# Mutating a minibinder against molybdenum cofactor biosynthesis protein 1

The target is the radical SAM core domain of human molybdenum cofactor biosynthesis protein 1.

Target sequence: SFGRQHSYLRISLTEKCNLRCQYCMPEEGVPLTPKANLLTTEEILTLARLFVKEGIDKIRLTGGEPLIRPDVVDIVAQLQRLEGLRTIGVTTNGINLARLLPQLQKAGLSAINISLDTLVPAKFEFIVRRKGFHKVMEGIHKAIELGYNPVKVNCVVMRGLNEDELLDFAALTEGLPLDVRFIEYMPFDGNKWNFKKMVSYKEMLDTVRQQWPE

Starting binder: EEIKINDLSGLDPRIQRVLKKAERELGVKISKDNLLLIIKDDSKIYKIRLPNKKGRYVDIEVELN

The two are predicted to dock like this:
Amino acid sequence: SFGRQHSYLRISLTEKCNLRCQYCMPEEGVPLTPKANLLTTEEILTLARLFVKEGIDKIRLTGGEPLIRPDVVDIVAQLQRLEGLRTIGVTTNGINLARLLPQLQKAGLSAINISLDTLVPAKFEFIVRRKGFHKVMEGIHKAIELGYNPVKVNCVVMRGLNEDELLDFAALTEGLPLDVRFIEYMPFDGNKWNFKKMVSYKEMLDTVRQQWPE
Amino acid sequence: EEIKINDLSGLDPRIQRVLKKAERELGVKISKDNLLLIIKDDSKIYKIRLPNKKGRYVDIEVELN
Repeated sequence: SFGRQHSYLRISLTEKCNLRCQYCMPEEGVPLTPKANLLTTEEILTLARLFVKEGIDKIRLTGGEPLIRPDVVDIVAQLQRLEGLRTIGVTTNGINLARLLPQLQKAGLSAINISLDTLVPAKFEFIVRRKGFHKVMEGIHKAIELGYNPVKVNCVVMRGLNEDELLDFAALTEGLPLDVRFIEYMPFDGNKWNFKKMVSYKEMLDTVRQQWPE
Repeated sequence: EEIKINDLSGLDPRIQRVLKKAERELGVKISKDNLLLIIKDDSKIYKIRLPNKKGRYVDIEVELN
């Protein structure tokens, strides 16, 4: 969609992740930044305040996996206090989401994007090189239970792996407050899991339109 | 599309103000090597690596209307 875009700030909270997704890191992982190289909570809040004063009204917390940072709930709570900020969101792989979401909601979290690339548990394990499909689904259901509407799911589409699931993801949204976004796979230097896996946005849209002509 | 920023004077004035205030409050120097402009579907997105005085970094992305 080419709809109107609002001002936003995306902040990476950590390089650490509890998954090893093929599309974003080598199988052996990435070199970790020493703890002394991560920004403190105070530094993150200083940056957030400065940008909000200049008109940012949306902040999205990202990283490797933001929900493994121990002070993430406190960060959300302090961000909520910034005048002018309308939305605090998180992009998460969903593994810790069900456990943390009640606290995050109470702290002021207003938007959730969950990464889920397949609805088949064995494919999940293949793509992310770790178990956890059921924890991600538990997180999605917890978000729905707590009243988030819509709950957003991001799916990175990769030829030969999950492009045959586009319609299954679209069908999942029927009757549920879910919004599924399909994202083009984009190779990076450290991952030679290669250009042949790419499915363009146009190709994905054509597939969806065949089933739900609009 | 990714475009390296070779000159800080071409940045959105609001970004320049934030970066100047951030240098003061965090006690660090921010240079063109910390900045990357990404143009995606006619939107300008600034990817910024902000250091602090202890040598730490945060990566942020900013889109301003």

All structures and outcomes here are computed predictions, not measurements.

## Variant 1: Val18Phe, Arg56Leu

The binder's helical Val18 rests against target Leu50, Phe51 and Glu54, while Arg56, on its fourth strand, touches target Asn37. The variant is far inferior by the score.

No reliable pose emerges, so contacts cannot explain this. Phenylalanine may be too bulky against the target helix, but its effect is inseparable from that of Arg56Leu.

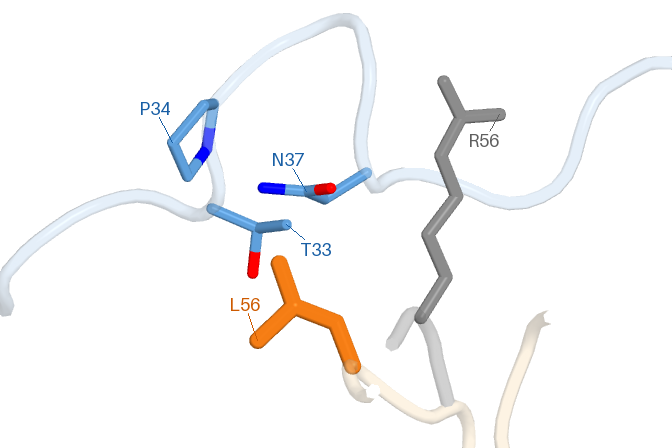
Arg56Leu near target Thr33, Pro34 and Asn37, with the old binder overlaid on the new pose (old side chain gray, new orange, target blue). Throughout, dashed lines are the polar contacts of just the one model drawn; a bond that most other predictions lack is treated as absent in the text.

## Variant 2: Arg17Tyr, Glu25Tyr, Ile60Trp, Leu64Trp

On the binder helix, Arg17 and Glu25 form salt bridges with target Glu54 and Arg49, respectively. Binder strand residue Ile60 meets target Leu9, Ile11 and Phe51, and loop residue Leu64 meets target Ile56. These mutations are predicted to impair binding severely.

The pose is again uncertain. Lost charge pairs and crowding by aromatic rings are both plausible causes.

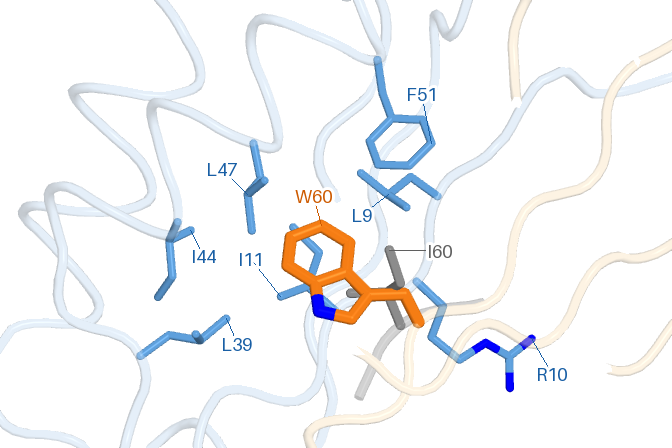
Ile60Trp among target residues including Leu9, Ile11 and Phe51.

## Variant 3: Leu26Ile, Glu61Asp

The binder's helical Leu26 contacts target Glu43, Thr46 and Leu47. Its Glu61 holds target Arg10 through backbone pairing and a salt bridge. The variant is superior by the score and becomes the parent sequence.

Ile26 gives up target Leu47, the shorter Asp61 keeps both links, and binder Lys47 now lies near the similarly charged target Arg10. These contacts do not explain the gain.

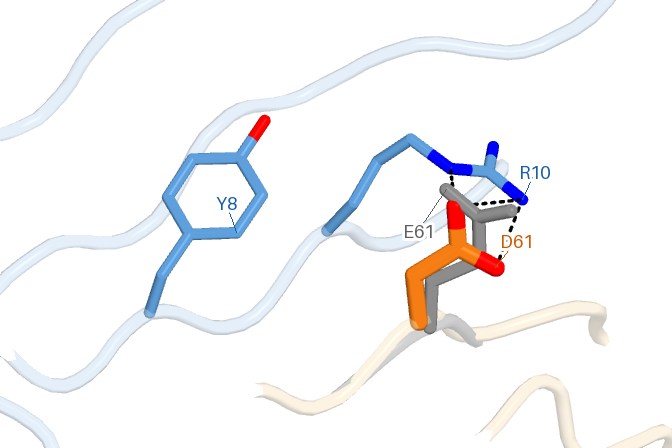
Glu61Asp beside target Tyr8 and Arg10.

## Variant 4: Asn52Tyr, Val58Leu, Leu64Tyr, Asn65Glu

Binder strand residues Asn52 and Val58 touch target Leu39. In the binder's tail, Leu64 meets target Ile56, and Asn65 meets target Gln5, His6 and Ser7. The set is expected to hurt greatly.

Tyr52 hydrogen-bonds to target Glu15, Leu58 adds target Ser12, and Tyr64 bonds to the backbone of target Glu54. However, Glu65 lacks the bond to target His6, and binder Leu50 and Arg56 lose target Leu47 and Asn37. Larger side chains may disturb the existing fit.

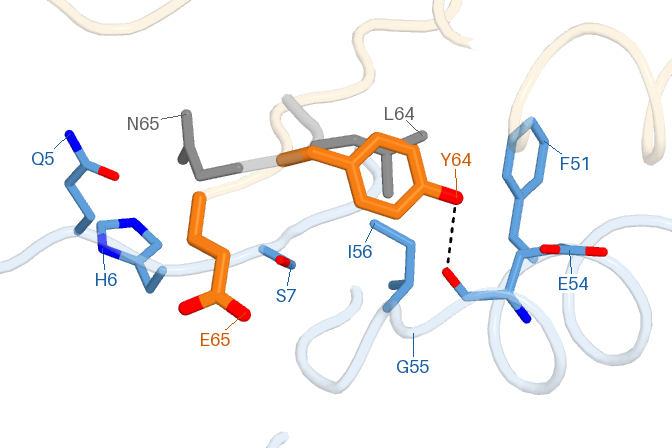
Leu64Tyr and Asn65Glu near target Gln5, His6, Ser7, Glu54 and Ile56.

## Variant 5: Ile15Thr, Asn65Gly

The binder's helical Ile15 has no stable target partner, while its Asn65 hydrogen-bonds to target His6 and Ser7. The pair is predicted to be harmless, but is not kept.

Thr15 grazes target Phe51, and Gly65 pairs with the backbone of target His6. The terminal side chain seems dispensable.

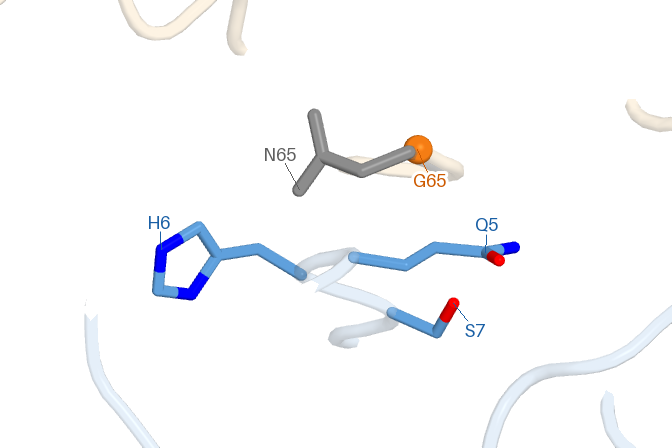
Asn65Gly beside target Gln5, His6 and Ser7.

## Variant 6: Leu64Ile, Asn65Gly

Both mutations lie in the binder's tail, where Leu64 touches target Ile56 and Asn65 lies along target Gln5 to Ser7. The variant roughly ties with the parent sequence, which stays.

Ile64 only brushes target Ser7 and Ile56. Gly65 retains a backbone bond to that serine, which needs no binder side chain.

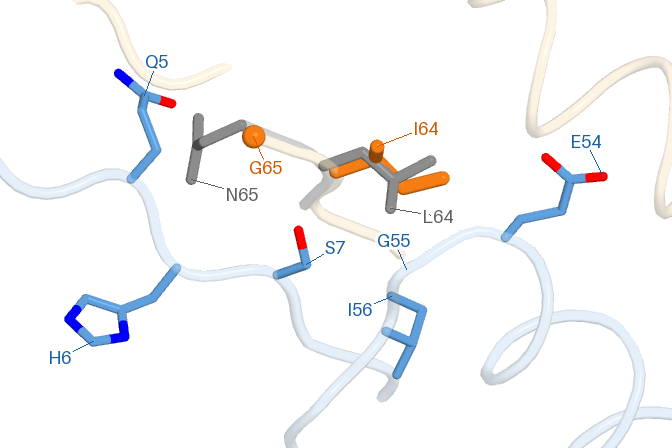
Leu64Ile and Asn65Gly near target His6, Ser7 and Ile56.

## Variant 7: Asp61Glu, Leu64Ile

Binder Asp61 pairs with target Arg10, and Leu64 leans on target Ile56. The mutations are expected to make little difference and are dropped.

Ile64 keeps its partner, while Glu61 keeps the salt bridge and adds a hydrogen bond to target Tyr8. Either acid apparently serves, hinting that Leu26Ile mattered more in variant 3.

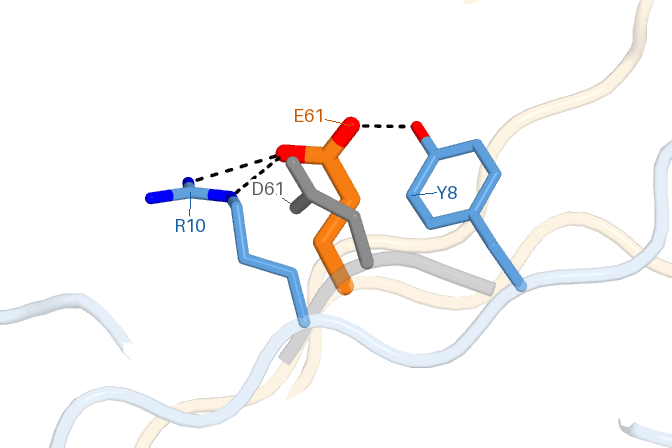
Asp61Glu with target Tyr8 and Arg10.

## Variant 8: Val18Ala, Leu64Ile

Binder Val18 sits against target Leu50, Phe51 and Glu54, and Leu64 against target Ile56. The prediction is neutral, so the parent sequence stands.

Ala18 loses target Glu54, but binder Leu19 now reaches target Phe51, perhaps compensating. Ile64 still meets target Ile56.

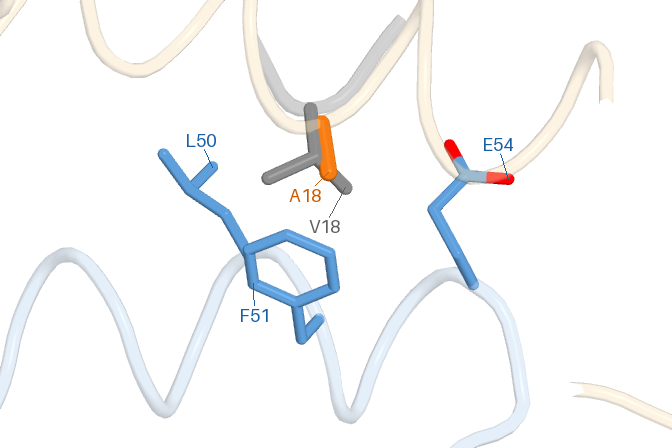
Val18Ala facing target Leu50, Phe51 and Glu54.

## Variant 9: Gly10Gln, Val18Ala, Lys44Ala, Leu64Ile

The previous pair returns with mutations at binder loop residue Gly10 and strand residue Lys44, neither in steady contact with the target. The combination is predicted to improve binding, and all four are carried forward.

Ala18 and Leu19 again share target Phe51, while Ile64 skims target Ser7 and Glu54. Gln10 and Ala44 gain no partners, yet they alone distinguish this from variant 8. One or both may act indirectly through the binder's fold.

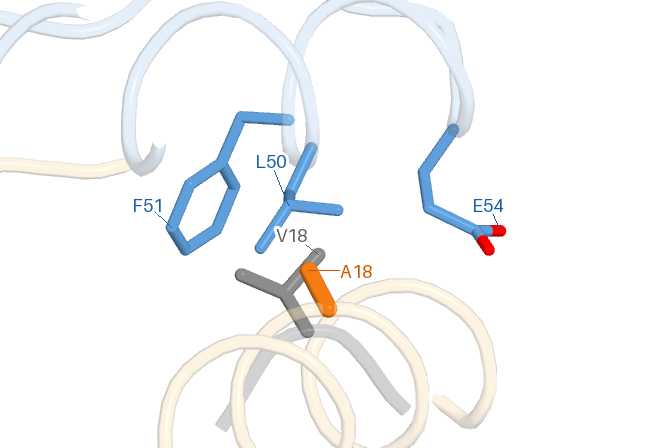
Val18Ala against target Leu50, Phe51 and Glu54.

## Variant 10: Lys21Glu, Ile64Val

The binder's helical Lys21 touches target Leu50 and forms a salt bridge with target Glu54, whereas its Ile64 makes only glancing contact. The variant is inferior by the score.

Glu21 keeps the packing without the bridge, Val64 grazes only target Ser7, and binder Arg14 shifts from target Glu54 to Phe2 and Gly3. The combined retreat from Glu54 may be responsible, though neither mutation is isolated.

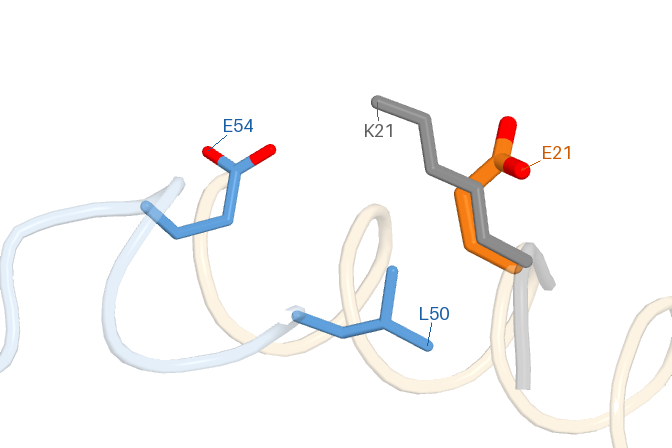
Lys21Glu beside target Leu50 and Glu54.

## Variant 11: Leu37Val, Asp61Glu

Leu37, on the binder's second strand, lacks lasting target contacts, and Asp61 engages target Arg10. The pair is predicted to be harmless and is not retained.

Val37 stays uninvolved. Glu61 again adds a hydrogen bond to target Tyr8 without evident benefit, suggesting that the acid's length matters little.

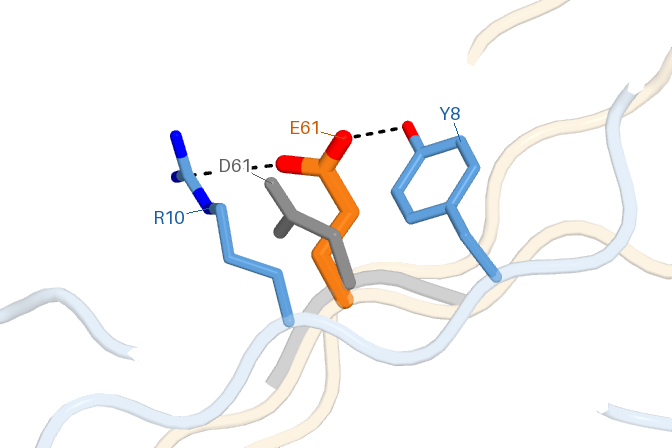
Asp61Glu next to target Tyr8 and Arg10.

## Variant 12: Leu36Ser, Pro51Glu

Leu36 and Pro51, on the binder's second and third strands, have no consistent target partners. The mutations are expected to help slightly and enter the parent sequence.

Neither new residue engages the target, but binder Val28 and Tyr57 gain target Leu39 and Leu38, respectively. Replacing proline might relax the sheet, though the contacts establish no cause.

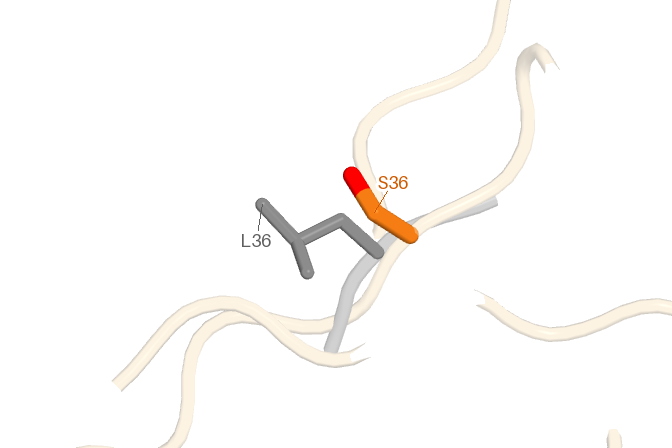
Leu36Ser, with no target residue near enough to draw.

## Variant 13: Asn52Lys, Arg56Ile, Glu63Trp, Asn65Tyr

Binder Asn52 hydrogen-bonds to target Glu43, and Arg56 lies along target Asn37 to Leu39. The backbones of binder Glu63 and Asn65 bond to target Tyr8 and Ser7. This set is predicted to be harmful.

Lys52 gains a salt bridge to target Glu43, and both new aromatics touch target Tyr8. However, Ile56 shifts to target Ala36, and binder Tyr57 loses its backbone pairing with target Asn37 and its contact with Leu38. A looser hold on this loop may outweigh the additions.

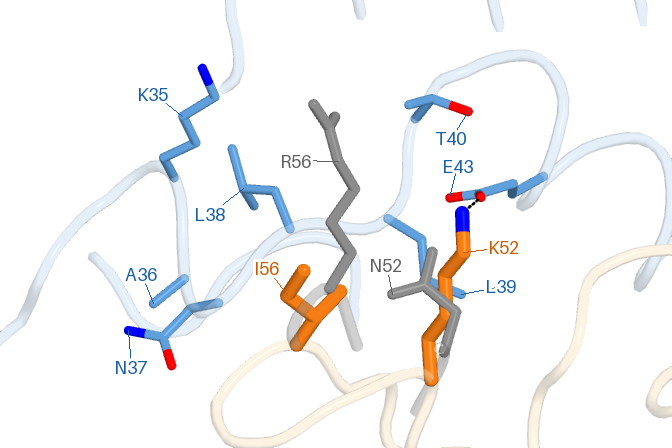
Arg56Ile and Asn52Lys near target Lys35 to Thr40 and Glu43.

## Variant 14: Lys21Glu, Ser31Asn

Binder Lys21 contacts target Leu50 and Glu54, while loop residue Ser31 has no steady partner. The variant is about level by the score and is not adopted.

Asn31 remains uninvolved, and Glu21 again loses the salt bridge. That loss alone therefore seems insufficient to explain variant 10.

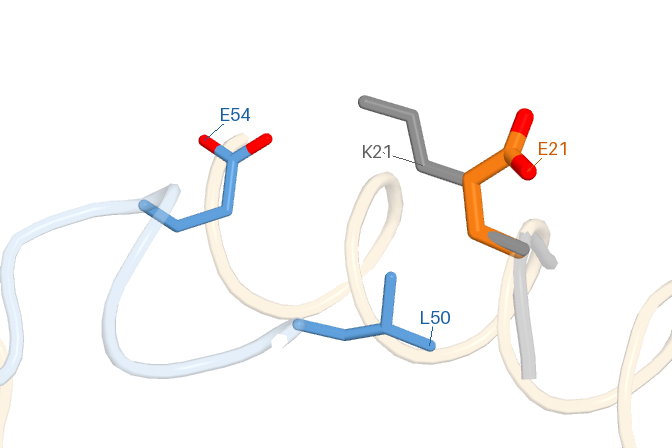
Lys21Glu with target Leu50 and Glu54.

## The final design and what the predictions favor

Variant 12 is the best design, far superior to the start by the score. It carries Gly10Gln, Val18Ala, Leu26Ile, Leu36Ser, Lys44Ala, Pro51Glu, Glu61Asp and Leu64Ile.

Final binder: EEIKINDLSQLDPRIQRALKKAEREIGVKISKDNLSLIIKDDSAIYKIRLENKKGRYVDIDVEIN

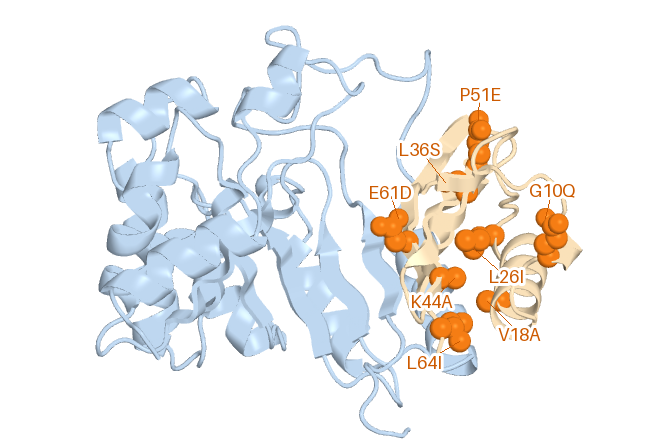
The final complex, with the target pale blue, the binder pale orange and mutated side chains as orange spheres.

The predictions favor a binder strand whose backbone at positions 59, 61 and 63 pairs with target Ser12, Arg10 and Tyr8, with either acid at 61. Binder Arg56 and Tyr57 extend this grip along target Asn37 to Leu39.

They also favor aliphatic side chains at binder positions 18, 19, 60 and 62 around target Phe51, and probably isoleucine at 26 against target Glu43 and Thr46. Binder Arg17 and Glu25 complement the charges of target Glu54 and Arg49, while position 65 tolerates glycine.

The main thing to avoid is adding bulk while replacing established polar contacts. Every variant that introduces aromatic rings is predicted to impair binding, although none tests a ring alone.